The target is a cupin type-2 domain-containing protein from Acidimicrobiia, and the sequence used here may cover just one domain of it.

Target sequence: MEARSHHPDRTYPHLAAGPDLTLIDVGPDFWATIDDRPELHTGRLVTSFEMNADWDVWEMHPKGDELILVTEGKVRFRLDDDATVAELVVEAPEYVIVPTGVWHTADAMGPARLVIITWGDGTTHRPR

The binder is a minibinder of 82 residues, starting from this sequence: RLEEALARAKTPEDFLRAAMELLREKREERKAAGESADIDDIELDPEEVALFAEAARRKGIPPPSFLGGFKFFVKRAKEALQ

This is the structural model for those sequences.
Amino acid sequence: MEARSHHPDRTYPHLAAGPDLTLIDVGPDFWATIDDRPELHTGRLVTSFEMNADWDVWEMHPKGDELILVTEGKVRFRLDDDATVAELVVEAPEYVIVPTGVWHTADAMGPARLVIITWGDGTTHRPR
Amino acid sequence: RLEEALARAKTPEDFLRAAMELLREKREERKAAGESADIDDIELDPEEVALFAEAARRKGIPPPSFLGGFKFFVKRAKEALQ
Repeated sequence: MEARSHHPDRTYPHLAAGPDLTLIDVGPDFWATIDDRPELHTGRLVTSFEMNADWDVWEMHPKGDELILVTEGKVRFRLDDDATVAELVVEAPEYVIVPTGVWHTADAMGPARLVIITWGDGTTHRPR
Repeated sequence: RLEEALARAKTPEDFLRAAMELLREKREERKAAGESADIDDIELDPEEVALFAEAARRKGIPPPSFLGGFKFFVKRAKEALQ
């Protein structure tokens, strides 16, 4: 792999369980085929996107902790561990760790950008 | 027509509505062709999925996240039609 810059919205690094790192193009078919890519069921995927609206789902990752870095703006995260719902306002350049098994969602507090590092195998969703 | 709805979409609700409309149109087309109109037999084409994902990202509306996320989004749209 030749050294060059990459835009985090257009290529997602996949961090294998071992030392390997590969880049995945976020092309037209990425989201349509993501569930069928066997490599994405191990290791962590680094994703990036702009966030201008509340998430409309709760999400839970049962097999690994998630890192959510706010690179621009600020976001209110809600973490539900079945006992309480914690609210955390995270402002760039801070991050939050969502523990394994914890349902989470996010509210927009103006335009923001996120970089998320997720062990995605077994991810599940519920309506907000 | 889908592209026009996505161009106008500003919220996650707008995206869900666009999916509902598309699924309804597909169901009507299948009825007219004498095919099964069971909503569980209807899926979005990869090109349609790409249009939703690209529109959401360009507007900063979080896409259905991660593994299983788009399947969940479609499931929600199907449930809303029924």

The site on the target includes the helical residues W31, A32, L40 and H41, strand residues such as T118, V57 and H125 to P127, and loops carrying D35, N52 to D56 and G120. The binder meets it mainly through its third helix, its fourth helix and the loop between them. All the structures and outcomes that follow are computed predictions, judged at the binding interface, and none has been measured.

What happens when the binder takes F15L in its second helix together with F66M in the loop? The pair is expected to enhance affinity. Position 15 makes no lasting contact with the target as either residue. F66 lies against the target's L45, T47, T118 and G120, whereas M66 keeps T118 and G120, leaves L45 and T47, and reaches T123. Nearby, the binder's P63 takes over from P62 against the target's F49. A flexible methionine may fit this surface more easily than a rigid ring, but F15L could also act through the binder's fold, so neither mutation can take the credit alone. Both are carried forward in the best design so far.

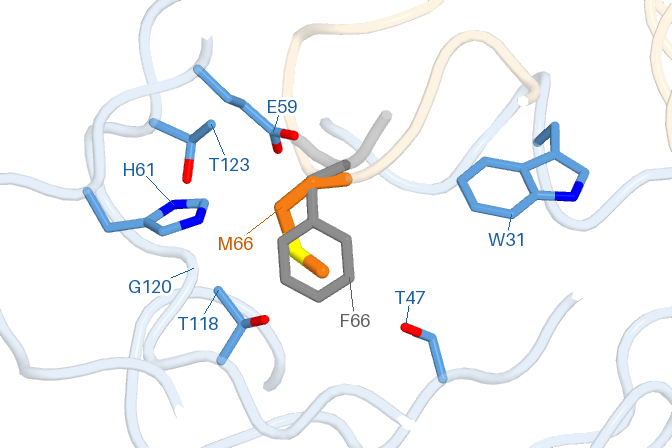
F66M near the target's T47, T118, G120 and T123, with the old side chain in gray, the new one in orange and target residues in blue. The close-ups each come from a single predicted structure, whose polar contacts are dashed; some don't hold up in repeat predictions, and the text doesn't count them.

How does that design respond to P12W in the second helix and S65N in the loop? It is predicted to bind more weakly, and both mutations are dropped. W12 keeps the proline's contact with the target's D56 and adds a hydrogen bond to it. However, the backbone hydrogen bond from S65 to the target's H125 disappears, with N65 resting on the target's F49 instead, and the binder's M66 trades G120 for H61. The rearranged loop may cost more than the new bond supplies, though the two mutations cannot be separated.

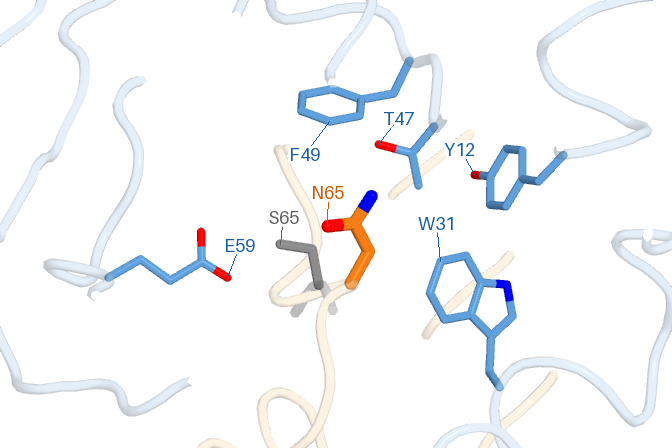
S65N with the target's W31, T47, F49 and E59.

Can G60N be accommodated where the third helix gives way to the loop? This variant falls far behind in the prediction, with no reliable placement on the target. G60 forms a backbone-to-backbone hydrogen bond with the target's N52. Glycine readily adopts backbone angles that strain most other residues and needs very little room, so even asparagine may disturb the turn that presents this bond.

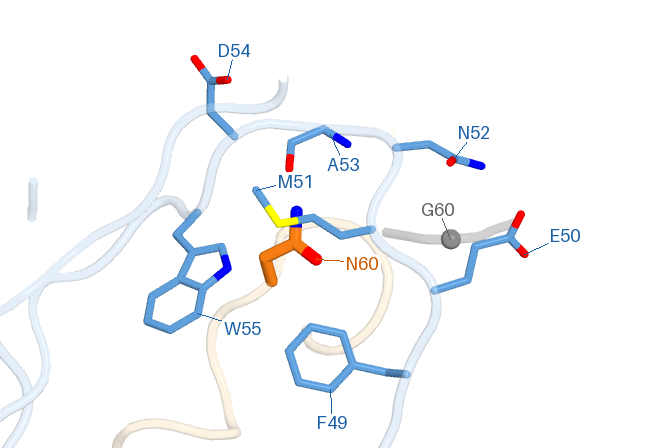
G60N, laid onto the earlier design's pose, beside the target's M51, N52 and A53.

What does P64G do in the middle of the loop? It is expected to reduce affinity sharply. P64 only grazes the target's W31, and G64 only grazes D56, V57 and H125. Yet the whole binder shifts, and its M66 loses hold of T118, G120 and T123 on the target. Proline restricts the backbone while glycine frees it, which suggests that P64 helps by holding its neighbors in place.

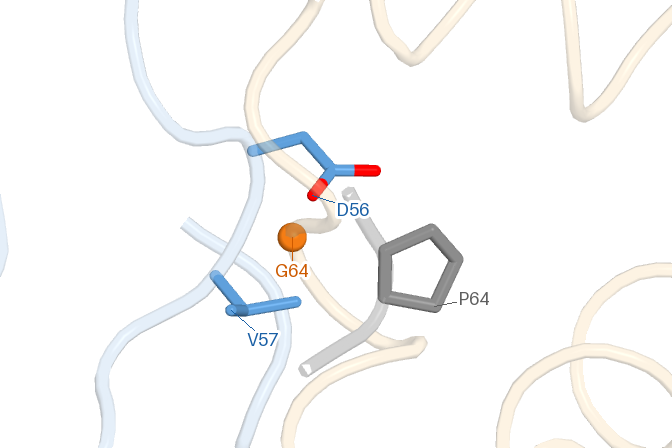
P64G near the target's D56 and V57.

Suppose the loop receives P62S and the fourth helix R76I: which way does the prediction move? It moves a long way toward weaker binding. P62 sits against the target's A53 and W55, while S62 merely brushes D56. R76 forms a salt bridge with the target's D56, which the uncharged I76, just skimming P127, cannot replace. The binder's G60 and I61 pick up the target's A53, and P63 picks up W55, apparently without making up the difference. Either mutation, or both, could be responsible.

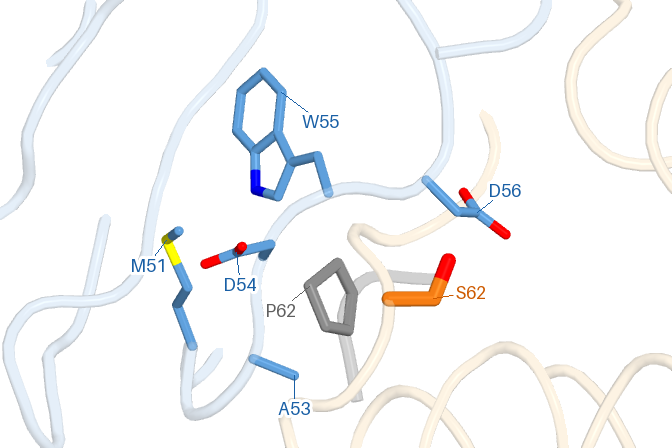
P62S with the target's A53, W55 and D56.

What about P46V, at the start of the third helix? The variant comes out behind in the prediction. P46 touches the target's A32, and V46 touches both A32 and D29, so lost contacts do not explain the result. Proline often suits the first turn of a helix, and valine may start this one less well.

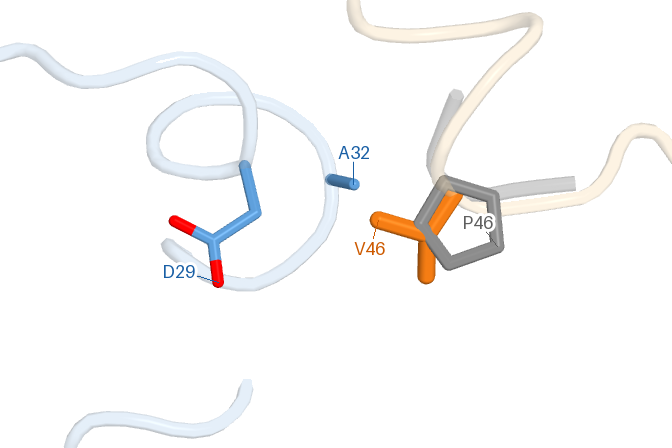
P46V beside the target's D29 and A32.

How does G69V fare at the start of the fourth helix? Predicted binding is much weaker, and the complex has no dependable arrangement. G69 makes only glancing contact with the target's H125. A branched side chain might crowd that histidine or distort the entry into the helix, so a faint contact need not mean there is room to spare.

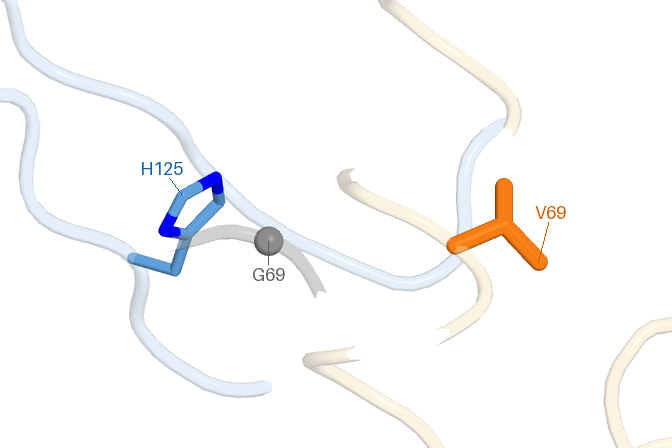
G69V, laid onto the earlier design's pose, next to the target's H125.

What follows from F70Y, which adds a single hydroxyl group to the fourth helix? A large loss of affinity is predicted, and the binder's position becomes uncertain. F70 rests on the target's W31, pairing one aromatic side chain with another. Tyrosine keeps the ring, but its polar tip needs space and a hydrogen-bonding partner, and these surroundings may offer neither.

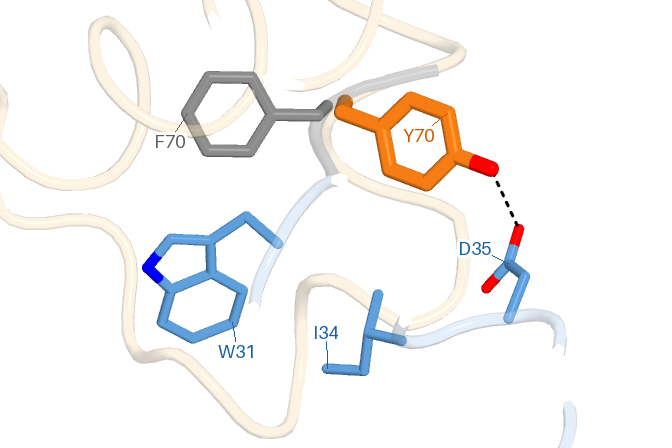
F70Y with the target's W31, I34 and D35.

Where do A50S and K59E, both in the third helix, leave the design? They leave it far behind in the prediction. S50 still touches the target's P28, and E59 keeps the backbone hydrogen bond to the target's N52. Elsewhere, the binder's P12 moves from the target's D56 to A53, and M66 loses G120. These small shifts hardly account for so large a change. Serine favors helices less than alanine does, and glutamate brings negative charge toward an already acidic site, but either explanation is only a possibility.

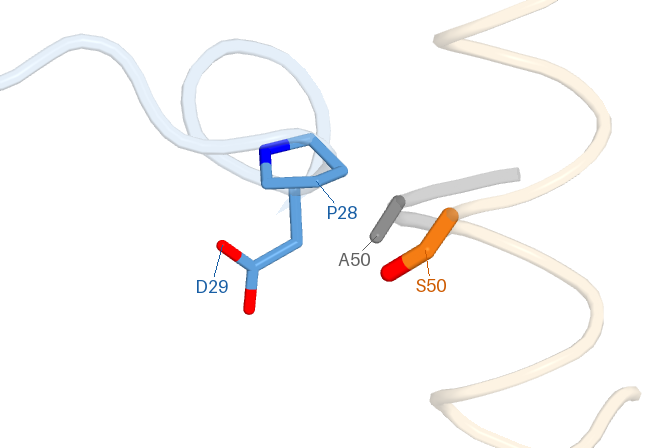
A50S beside the target's P28 and D29.

What if the binder gains a ring through V49F and gives one up through F70G? It is predicted to bind far more weakly, without settling into a credible pose. The binder's V49 lies against the target's W31 and A32, and F70 also meets W31. Phenylalanine may be too large for the first spot, while glycine leaves the second empty. Together with F70Y, this suggests that position 70 needs a close nonpolar fit, although V49F clouds the comparison.

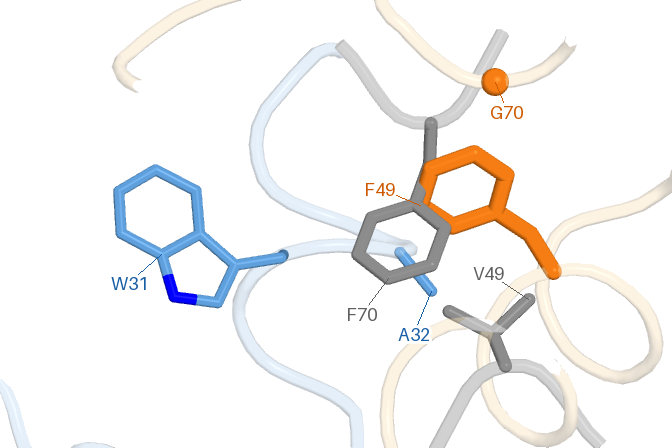
V49F and F70G with the target's W31 and A32.

How is the loop affected by L67K? Affinity is expected to drop steeply, and no trustworthy complex emerges. L67 nestles among the target's I34, L40, H41 and G120, a largely nonpolar patch. Lysine has a long hydrocarbon stem, but placing its charged end there would probably mean shedding water with little in return.

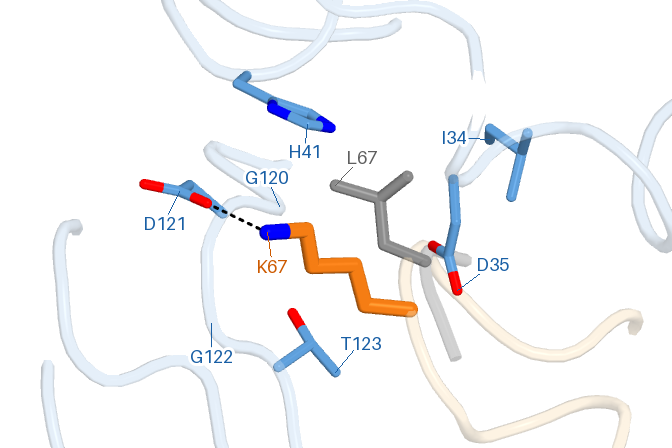
L67K among the target's I34, D35, H41 and G120.

What is the effect of R76H in the fourth helix? This variant trails by a wide margin in the prediction, and its placement is in doubt. Histidine is shorter than arginine and mostly uncharged at neutral pH, so it is unlikely to sustain the salt bridge with the target's D56. Isoleucine, tried earlier alongside P62S, also lacks the charge, and both results fit a need for a long, positive side chain.

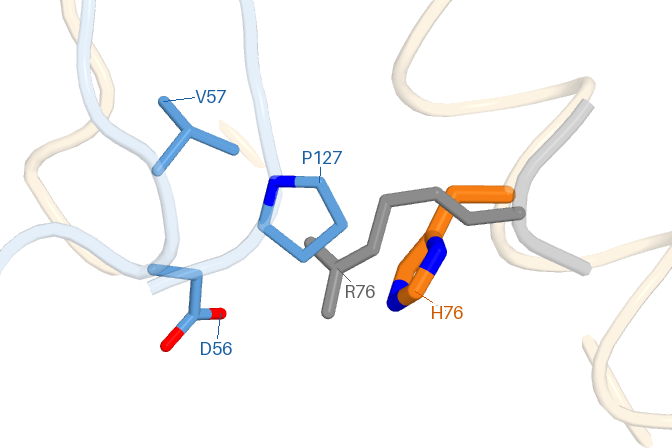
R76H near the target's D56, V57 and P127.

How does F72R, in the same helix, compare with the best design so far? It is predicted to bind much more weakly, with no well-defined pose. The ring of F72 lies across the target's V57, H125, R126 and P127. Arginine gives up that broad aromatic face and would bring a positive charge close to the target's R126, either of which could hurt.

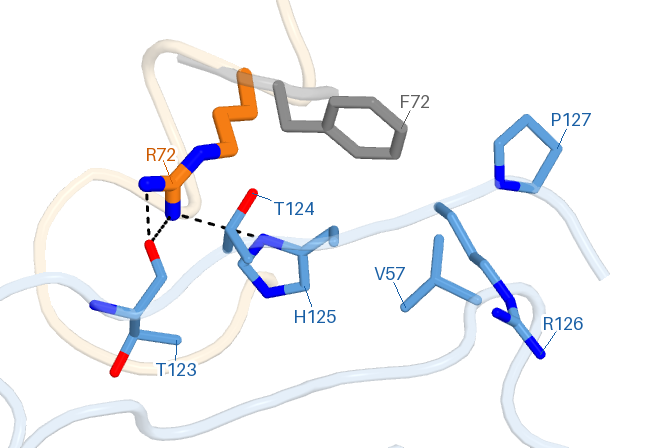
F72R with the target's V57, H125, R126 and P127.

And what of its neighbor, changed by K71M? The expected result is a large reduction in affinity. K71 both leans on the target's D35 and forms a salt bridge with it, while M71 scarcely reaches that residue. Methionine is similar in size to lysine but neutral, which points to the charge as the useful feature.

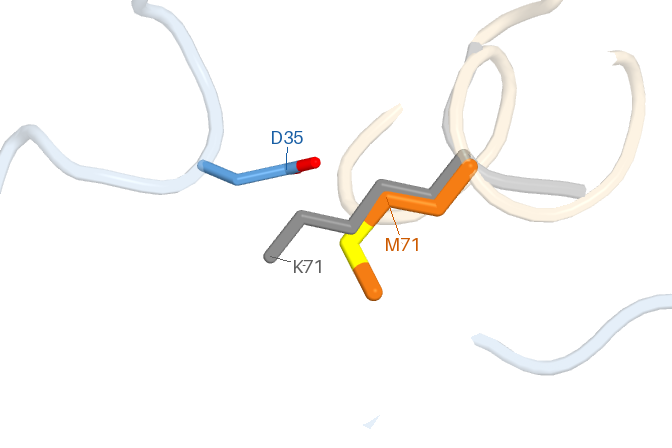
K71M beside the target's D35.

What happens with V49I and F72L, two mutations that keep their positions hydrophobic? The design lands far behind in the prediction, and where it sits is unclear. Isoleucine adds bulk where the binder's V49 meets the target's W31 and A32, and leucine offers less surface than F72 to the patch from H125 to P127. Both arginine and leucine may lack the flat ring that suits position 72. Position 49 has been changed only in pairs, so its own tolerance remains unknown.

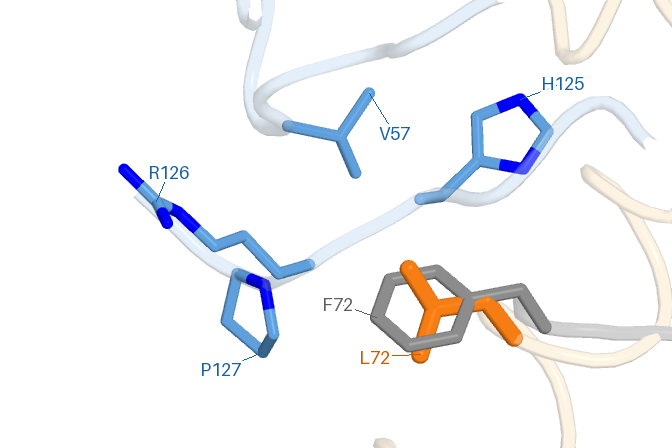
F72L with the target's V57, H125, R126 and P127.

What does L67R bring to the loop? It brings much weaker predicted binding and no reliable pose. As with lysine, a long, charged side chain replaces the leucine that fits against the target's I34, L40 and H41. The acidic D35 and D121 of the target are nearby, but the two results suggest that this spot favors a nonpolar side chain regardless.

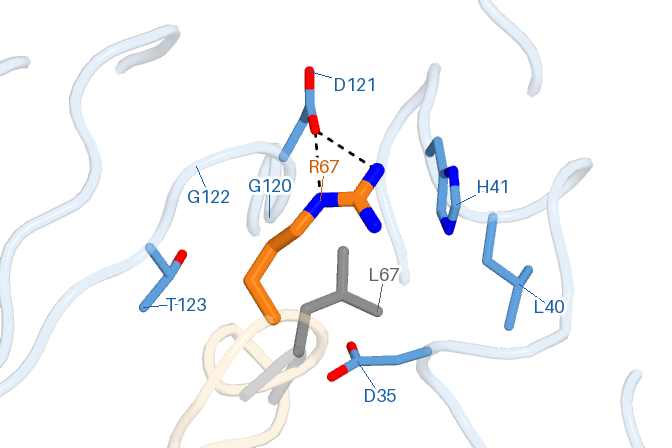
L67R among the target's D35, L40, H41 and D121.

How does the loop take P63L? The variant is predicted to bind more tightly and becomes the best design so far. P63 touches the target's F49, whereas L63 has no persistent target contact at all. The gains appear elsewhere: the binder's P64 settles against the target's V57 and H125, and R76 adds a hydrogen bond to the backbone of D56. Releasing the middle of three consecutive prolines may let the loop seat its other residues better.

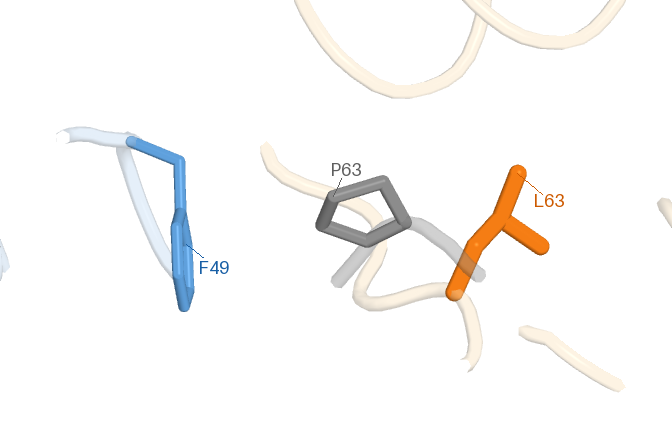
P63L near the target's F49.

With L63 in place, what does P62M do next door? It is expected to reduce affinity, so the proline stays. P62 rests on the target's A53 and W55, and M62 keeps W55 but exchanges A53 for the target's F49. Like the serine tried earlier with R76I, methionine loses both the A53 contact and proline's backbone restraint, and either loss may matter.

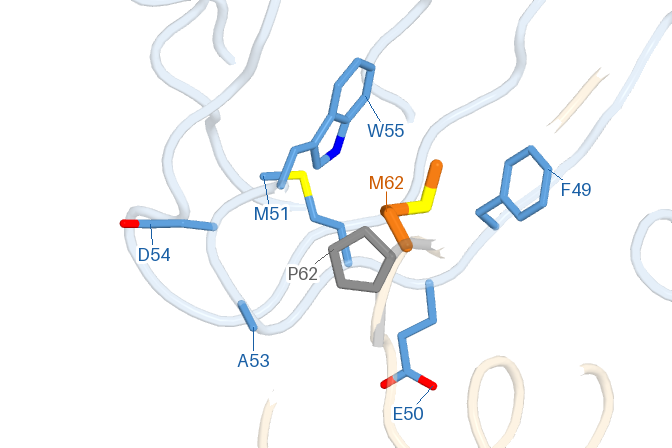
P62M with the target's F49, A53 and W55.

The best design overall carries F15L, P63L and F66M. It comes out far ahead of the starting design in the prediction, and its modelled interface is a confident one.

Final sequence: RLEEALARAKTPEDLLRAAMELLREKREERKAAGESADIDDIELDPEEVALFAEAARRKGIPLPSMLGGFKFFVKRAKEALQ

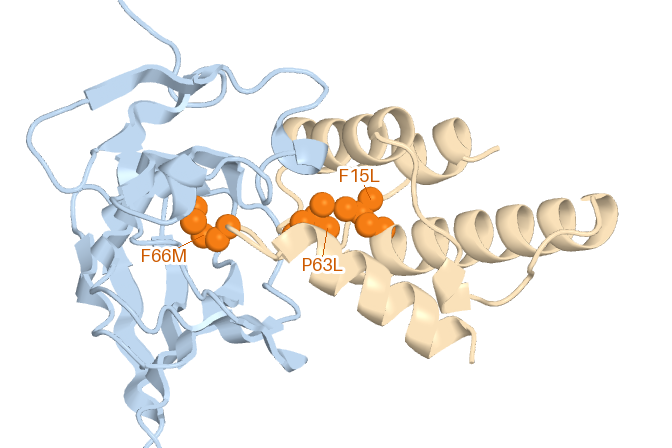
The whole final complex, with the target in pale blue, the binder in pale orange and the side chains that differ from the start as orange spheres.

For this target, the predictions favor closely fitted nonpolar side chains supported by well-placed positive charges. The binder's L67 suits the target's I34, L40 and H41, F70 suits W31, and F72 suits the surface formed by V57 and H125 to P127. Methionine at binder position 66, introduced along with L15, lies against the target's L45, T118 and T123, while the binder's V49, A50 and A53 cover the target's P28, W31 and A32. K71 and R76 supply the long, positive side chains that pair with the target's D35 and D56.

The predictions also favor a particular loop shape in the binder, with glycine at 60 and 69, proline at 62 and 64, and leucine over proline at 63. That shape presents backbone hydrogen bonds from K59 and G60 to the target's N52, from S65 to H125 and from G68 to D35. They argue against putting charge at 67 or 72, adding a hydroxyl at 70, neutralizing 71 or 76, enlarging the glycines at 60 and 69, or replacing the prolines at 46, 62 and 64.